Designing a minibinder against a bacterial EndoU nuclease domain

This site asks a small helical protein to cover exposed nonpolar side chains while also satisfying the acidic, basic and backbone groups scattered among them. Any polar group that loses its water on binding needs a new partner. The target is an EndoU nuclease domain-containing protein from Bacillota, and the sequence may represent just one domain.

Target sequence: MLREKYSHLTPSERSARLQQLAEENAYRRLQELESSIPNAHFLEKHGAQTTLQSQLDRVQYAINPTTKIVETYPNGRLKLPSSATRFMSHRDQLNLIQRSQQILKNTGDIDLAQMPITYKSIIGSGYQRGTLNYGLSYTGQVFFRNNQPITAFPIWGQ

Starting binder, 66 residues: MSRRFKSIAQVLASFSVADFRAFRRYVRALGVDMAELEEDERDGLLRRFLREHYGDRGDEFLRRFL

Predicted structure:
Amino acid sequence: MLREKYSHLTPSERSARLQQLAEENAYRRLQELESSIPNAHFLEKHGAQTTLQSQLDRVQYAINPTTKIVETYPNGRLKLPSSATRFMSHRDQLNLIQRSQQILKNTGDIDLAQMPITYKSIIGSGYQRGTLNYGLSYTGQVFFRNNQPITAFPIWGQ
Amino acid sequence: MSRRFKSIAQVLASFSVADFRAFRRYVRALGVDMAELEEDERDGLLRRFLREHYGDRGDEFLRRFL
Repeated sequence: MLREKYSHLTPSERSARLQQLAEENAYRRLQELESSIPNAHFLEKHGAQTTLQSQLDRVQYAINPTTKIVETYPNGRLKLPSSATRFMSHRDQLNLIQRSQQILKNTGDIDLAQMPITYKSIIGSGYQRGTLNYGLSYTGQVFFRNNQPITAFPIWGQ
Repeated sequence: MSRRFKSIAQVLASFSVADFRAFRRYVRALGVDMAELEEDERDGLLRRFLREHYGDRGDEFLRRFL
């Protein structure tokens, strides 16, 4: 069916279109998942749709990459992360979340499910606070509350 | 333990599952879920955990970052 729908495209164009559709599907699924979980912010803060500049702004000024709101504690102190990263693609973020969810489902062990997962290719990039060094990431981590993913991020320089 | 870490996040990423479980219990004992912590809060708690659970070795770890 997919080949018939895109038969007017070259093999290269069909491959590019399939990759775009997979990315769009991953983004939609992340949006649905995030919206369904109270206080989840993995896409909002780390999604591939955020810019590298927004991650630099976050690590310097605590500006949320999506809402553009400066995040503060009640006393006015900035919520500055030690690093600010985004995924290279929505497929990478979705894959990380799904792998961690599968570990949780298979083992029932929340600590095992929250352990970092290392990939053979780059899954993200961003900036370290203070130095502002740009760094790549091969390793992601998911934290859960009530067995639901709350955050999922590339670990800077890992 | 002579490894040079470039960030506190790298220390957390190097934990065995047993170390991670101990840290999560430490955080839970304070009435907080790991997932609810802001990143700088988690880093601060990790520094305290290292000092309290590894004594002088925890302080040695932290000095290598700072």

The structures and outcomes here are computed predictions, plausible but untested by experiment.

Initially, the binder's first helix lies by the target's C-terminal Gly157 and Gln158. Its second helix meets target Asp111 and Met115, while the following loop and the start of its third helix reach target Phe143, Tyr73 and Ser82. Each variant is made from, and compared with, the current lead, the best design so far.

1. p.Gln10Leu is predicted to be advantageous and becomes the current lead. In the first helix, glutamine hydrogen-bonds to the backbone of target Gly157 and rests against Gln158, whereas leucine lies against target Thr139, Ile155 and Gly157. Covering this nonpolar surface probably repays the lost hydrogen bond. Binder Leu12 also settles onto target Pro116, and binder Asp40 pairs with target Arg129.

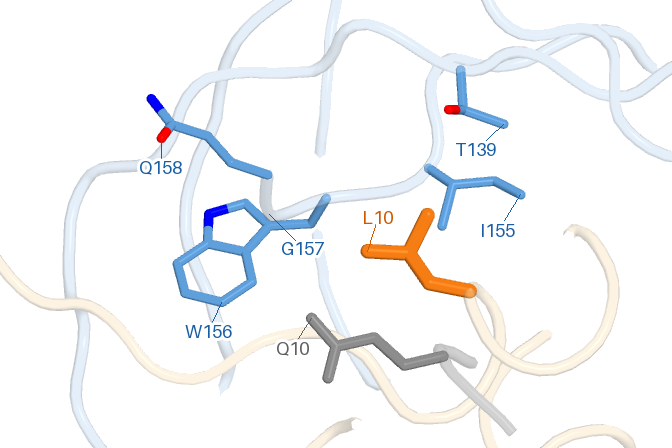
p.Gln10Leu, with the old side chain gray, the new one orange, and target Thr139, Ile155, Gly157 and their neighbors blue. These views use one predicted model apiece and draw its polar contacts as dashes; the discussion ignores those that don't recur across predictions.

2. p.Leu10Gln/p.Leu12Val is expected to be a much weaker binder. Gln10 trades contact with target Thr139 and Ile155 for backbone hydrogen bonds to Trp156 and Gly157, and the shorter Val12 only grazes target Pro116. Both replacements reduce nonpolar contact, so either could contribute.

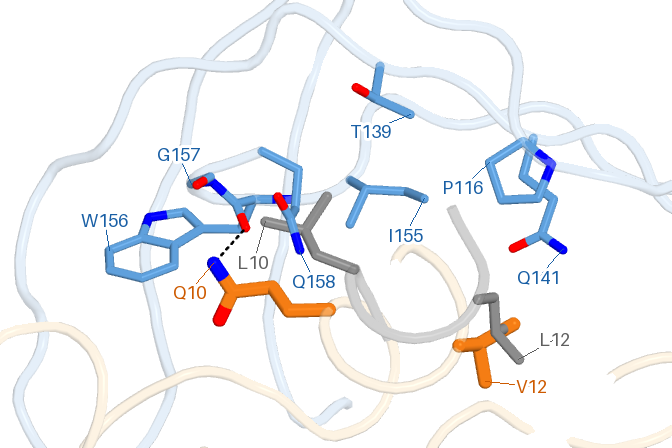
p.Leu10Gln/p.Leu12Val beside target Pro116, Thr139 and Ile155 through Gln158.

3. p.Leu10Asp/p.Glu39Gln is predicted to be damaging. Asp10 leaves the nonpolar patch to hydrogen-bond with target Gln158. In the third helix, Gln39 preserves glutamate's hydrogen bonds to target Ser82 and Ser83, which makes the short, charged aspartate the likelier cause.

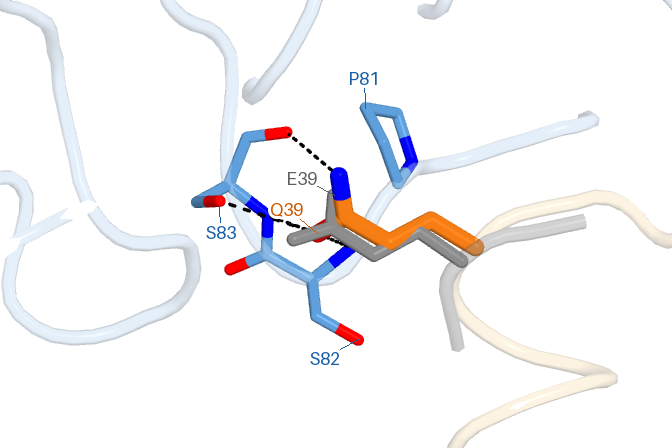
p.Glu39Gln beside target Pro81, Ser82 and Ser83.

4. With p.Phe20Leu/p.Asp40Glu, a much weaker binder is expected. In the second helix, Leu20 still meets target Gln114 and Met115 but lacks the ring's reach to Asp111. Glu40 exchanges the salt bridge to target Arg129 for a hydrogen bond to the Leu80 backbone. The first helix loses contacts too, so the cost may be spread across the interface.

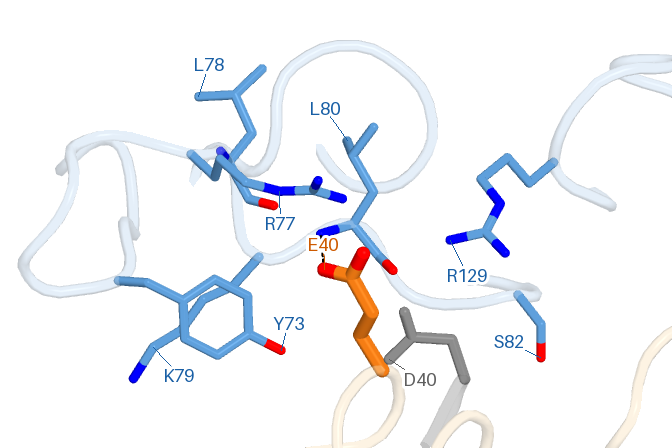
p.Asp40Glu among target Tyr73, Leu80 and Arg129.

5. p.Leu10Met/p.Phe20Met is predicted to be severely damaging. Met10 touches target Gln158 in place of the Ile155 patch, and Met20 loses target Gln114. Both remain nonpolar, suggesting that shape matters as well as hydrophobicity at one or both positions.

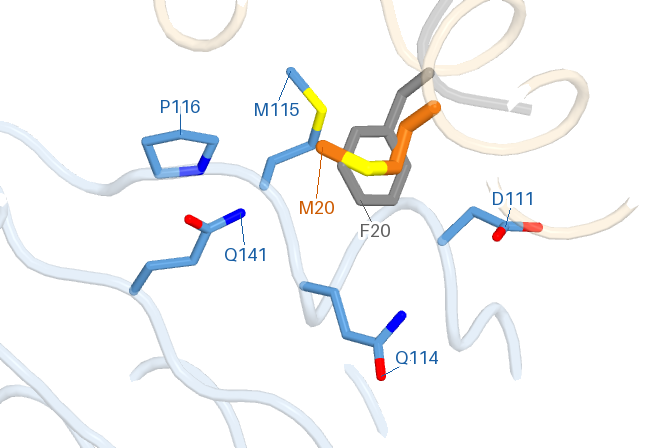
p.Phe20Met near target Asp111, Gln114 and Met115.

6. p.Met34Ala/p.Asp43Glu is expected to bind far more weakly. In the current lead, the loop residue Met34 leans on target Phe143 and Asp43 hydrogen-bonds to target Ser82. Shortening one and lengthening the other could spoil both interactions, but the variant cannot be placed reliably, so its contacts are unknown.

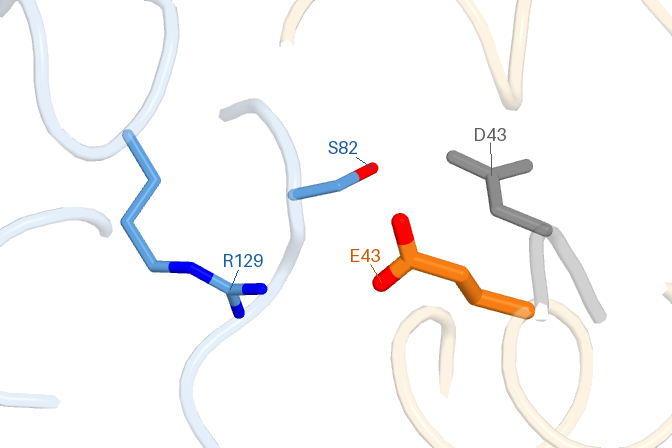
p.Asp43Glu with target Ser82 and Arg129.

7. For p.Leu12Tyr/p.Arg24Lys, the predicted effect is strongly damaging. The replacements alter the leucine on target Pro116 and the arginine paired with target Asp111. Tyrosine is bulkier, and lysine keeps the charge without arginine's broad hydrogen-bonding group. The modelled binding geometry is too uncertain to say which matters.

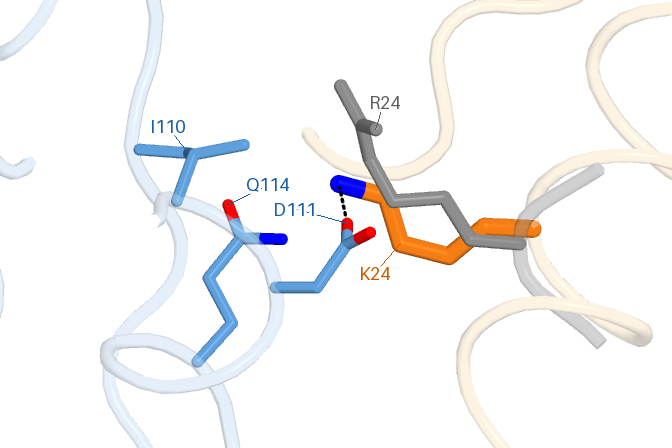
p.Arg24Lys near target Ile110, Asp111 and Gln114.

8. p.Glu39His/p.Tyr54Phe is expected to be a far weaker binder. His39 sits against target Pro81 and Phe153 but gives up the hydrogen bonds to Ser82 and Ser83, a plausible source of the loss. Binder position 54 has no persistent target contact in either form, although removing its hydroxyl could affect the fold.

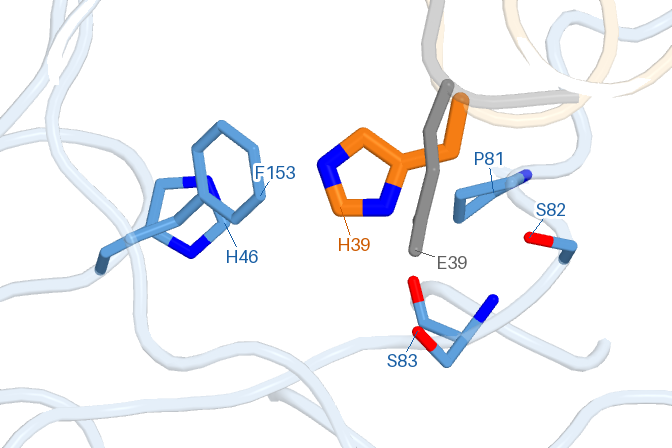
p.Glu39His among target Pro81, Ser82, Ser83 and Phe153.

9. p.Val27Ala/p.Met34Leu is predicted to be advantageous, and both replacements join the current lead. Leu34 keeps methionine's contact with target Phe143, and binder Ala35 now meets the same ring. Position 27, in the second helix, makes no lasting target contact before or after. The pair may seat the loop better, though neither replacement can be credited alone.

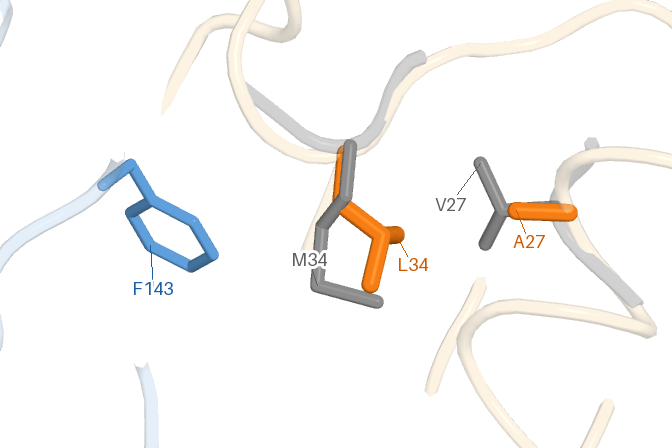
p.Val27Ala/p.Met34Leu with target Phe143.

10. p.Asp40His is predicted to be tolerated, with essentially no change, and the current lead keeps aspartate. Histidine retains the hydrogen bond to target Tyr73 and loses the Arg129 salt bridge. It instead lies along target Lys79, Leu80 and Pro81 and hydrogen-bonds to the Leu80 backbone, while binder Glu38 loses some packing. Gains and losses apparently cancel.

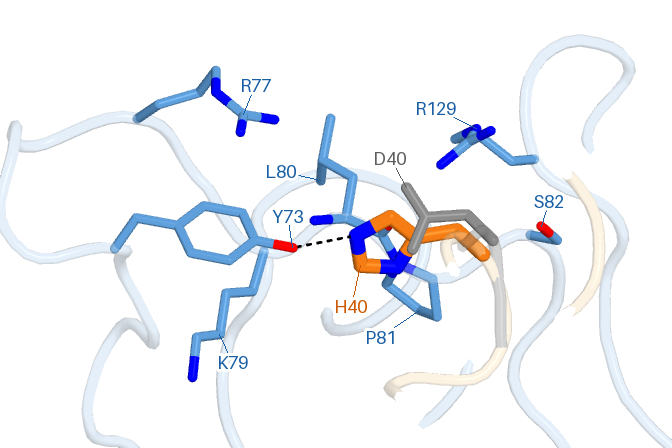
p.Asp40His among target Tyr73, Lys79, Leu80, Pro81 and Arg129.

11. A weaker binder is expected from p.Leu34Ile. Unlike leucine, isoleucine fails to hold contact with target Phe143, and binder Leu10 and Leu12 also lose contacts. The side chains are isomers, so branching next to the backbone probably suits this loop less well.

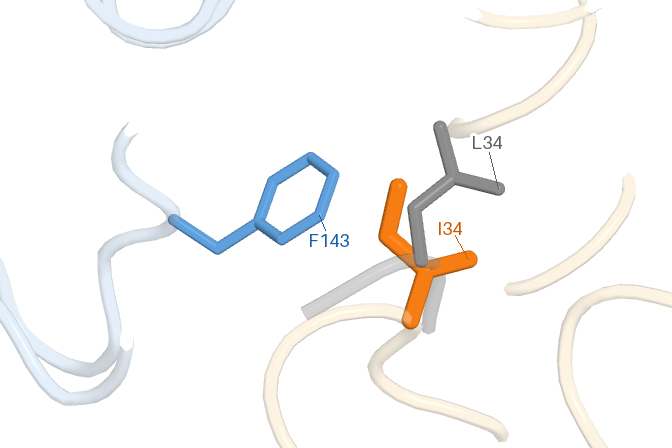
p.Leu34Ile with target Phe143.

12. p.Phe5Arg is predicted to be highly damaging. Phenylalanine, in the binder's N-terminal loop, only brushes target Gln128 and Trp156, and arginine only brushes Gln128, so direct contacts explain little. Binder Leu10 and Leu12 lose packing, hinting that Phe5 helps position the first helix.

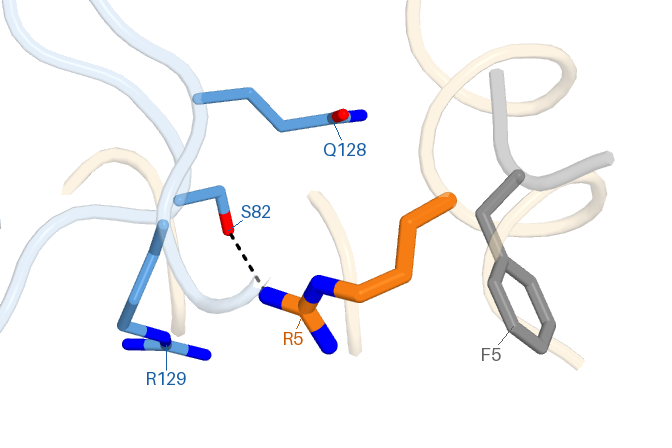
p.Phe5Arg near target Ser82, Gln128 and Arg129, with the old binder superimposed on the new pose.

13. p.Val17Ile/p.Glu39Tyr is expected to bind much more weakly. Ile17 keeps valine's partners, target Asp111, Leu112 and Met115. Tyr39 abandons target Ser82 and Ser83, hydrogen-bonding to target Lys45 and Arg58 and lying against Lys79 and Pro81. As with histidine, a ring seems poorly suited to the serine site, though an effect of Ile17 cannot be excluded.

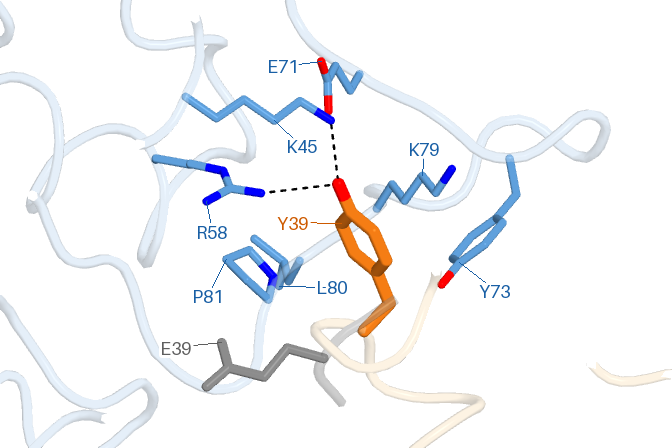
p.Glu39Tyr among target Lys45, Arg58, Lys79 and Pro81.

14. p.Ser16Ala/p.Glu39Gln is predicted to be severely damaging. Local contacts do not explain this: Ala16, like serine, just skims target Met115, and Gln39 retains the hydrogen bonds to target Ser82 and Ser83. Elsewhere, interactions with target Ile155, Pro116 and Arg129 are lost. Ser16 might stabilize the start of the binder's second helix, a common role for serine.

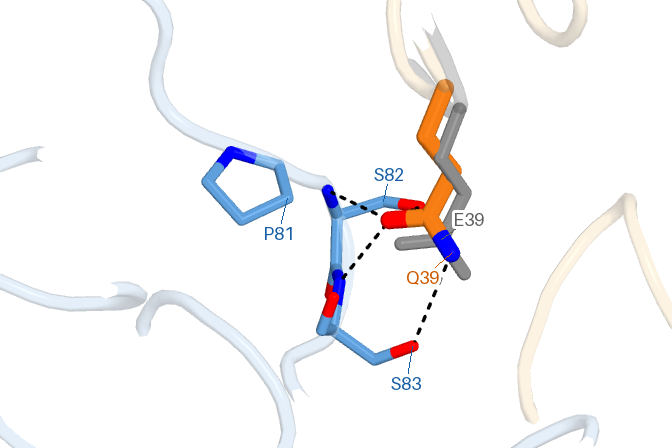
p.Glu39Gln with target Pro81, Ser82 and Ser83.

15. p.Lys6Arg/p.Glu39Gln is expected to be a stronger binder and becomes the current lead. Where Lys6 scarcely reaches the target's C-terminal loop, Arg6 lies against Trp156 and Gly157, as suits its flat guanidinium group. Gln39 maintains the serine hydrogen bonds. Because glutamine also appears in variants 3 and 14, the accompanying replacement probably decides these outcomes, although Arg6 is not tested alone.

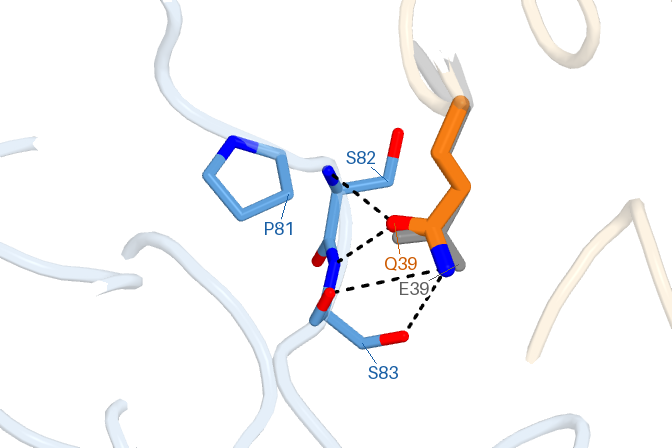
p.Glu39Gln next to target Pro81, Ser82 and Ser83.

16. p.Glu38Asp/p.Leu66Val is predicted to be damaging. From the binder's loop, Glu38 lies against target Tyr73 and Lys79 and forms a salt bridge with the lysine, whereas Asp38 only hydrogen-bonds to Tyr73. Lost reach is the likeliest explanation, since the binder's last residue has no stable target contact either way.

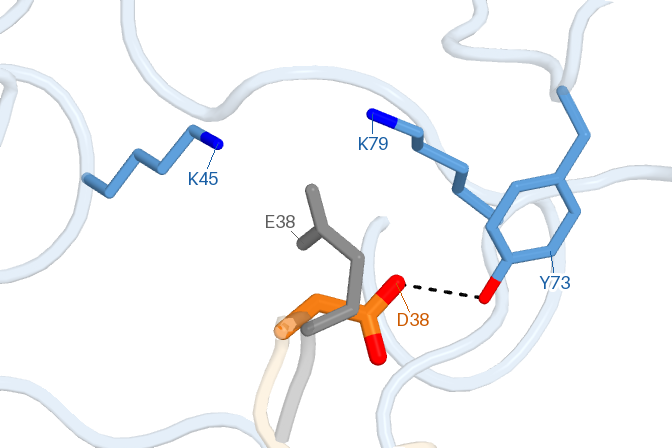
p.Glu38Asp with target Lys45, Tyr73 and Lys79.

17. A far weaker binder is expected from p.Arg21Ile/p.Glu41Thr. In the current lead, Arg21 bridges target Asp109 and Asp111, and Glu41 both hydrogen-bonds to and rests on target Tyr73. Isoleucine cannot pair with carboxylates, and threonine may be too short, but no dependable pose emerges to check either idea.

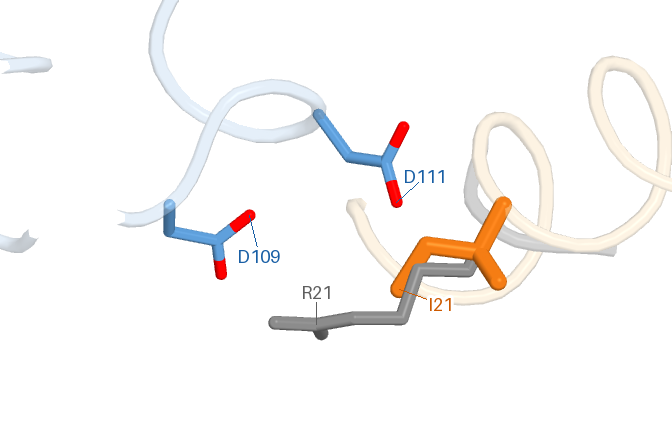
p.Arg21Ile with target Asp109 and Asp111.

18. p.Leu12Gln/p.Arg42Pro is predicted to be very damaging. Gln12 loses leucine's contact with target Pro116, and Pro42 loses arginine's with target Phe143, leaving both with only glancing contacts as the whole binder shifts. Proline may also distort the third helix.

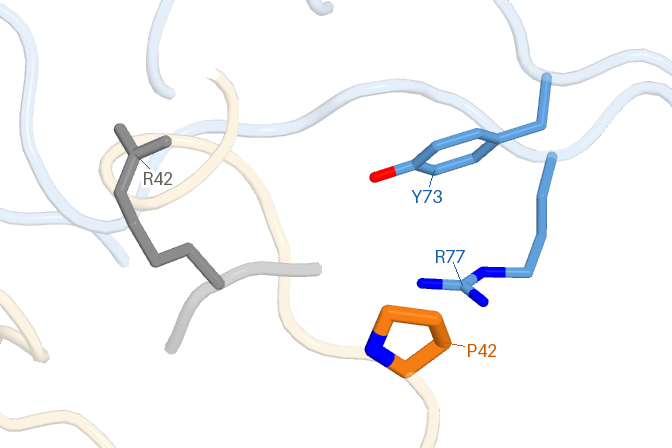
p.Arg42Pro near target Tyr73 and Arg77, with the old binder superimposed on the new pose.

19. p.Leu45Val is expected to be a weaker binder. Neither side chain at this third-helix position consistently touches the target, so direct contacts offer no explanation. Valine is smaller and less favorable in helices and may disturb the fold, which could be why binder Val17 loses contact with target Asp111.

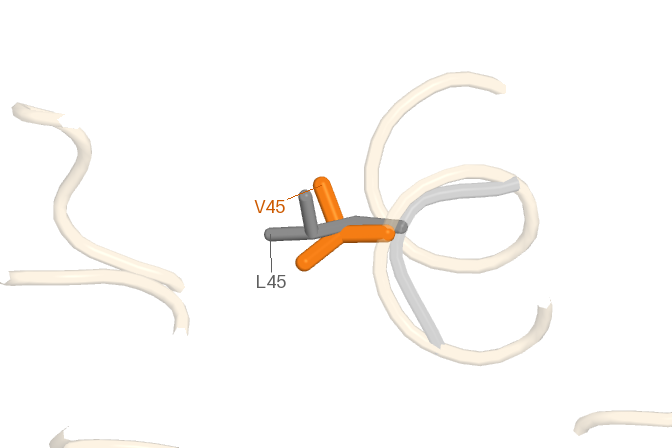
p.Leu45Val, with no target residue close enough to be drawn.

The best design is variant 15, which carries p.Lys6Arg/p.Gln10Leu/p.Val27Ala/p.Met34Leu/p.Glu39Gln. It is expected to be a much stronger binder than the starting design, and its interface is modelled with confidence.

Final sequence: MSRRFRSIALVLASFSVADFRAFRRYARALGVDLAELEQDERDGLLRRFLREHYGDRGDEFLRRFL

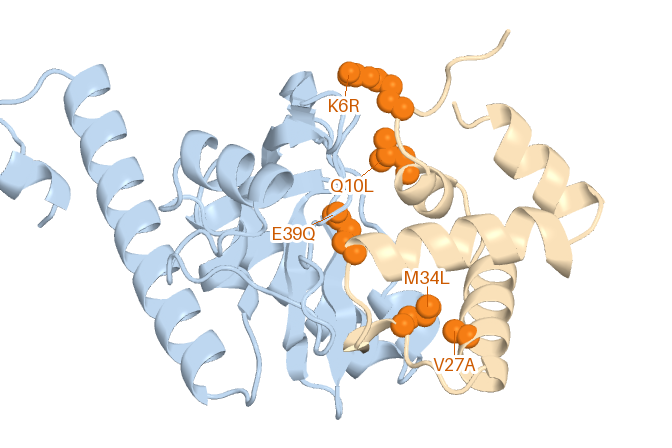
The final complex, with the target pale blue, the binder pale orange and the side chains that differ from the start as orange spheres.

The predictions favor well-fitted nonpolar side chains along the binder's first two helices: Leu10 on target Ile155 and Gly157, Leu12 on target Pro116, and Val17 and Phe20 around target Met115. Leu10 has the clearest support, as its gain comes from a single replacement. The favored design also places binder Arg6 against target Trp156, and binder Ala35 and Arg42 against target Phe143. Leucine is preferred to isoleucine at binder position 34, although it is not among the final design's steady contacts.

The favored polar contacts match both charge and reach. Binder Arg21 and Arg24 face the target's acidic Asp109 and Asp111 patch, binder Glu38 reaches target Lys79, and binder Glu41 and Asp43 hydrogen-bond to target Tyr73 and Ser82, respectively. Binder position 39 suits glutamine or glutamate, which engage the backbone of target Ser82 and Ser83, and position 40 accepts aspartate or histidine.

The predictions argue against polar residues at binder position 10, rings at 39, smaller side chains at 20 or 38, loss of charge at 21 and proline at 42, though most of that evidence comes from paired replacements. They also favor keeping binder Phe5 and Leu45, which appear to matter despite making little or no contact with the target.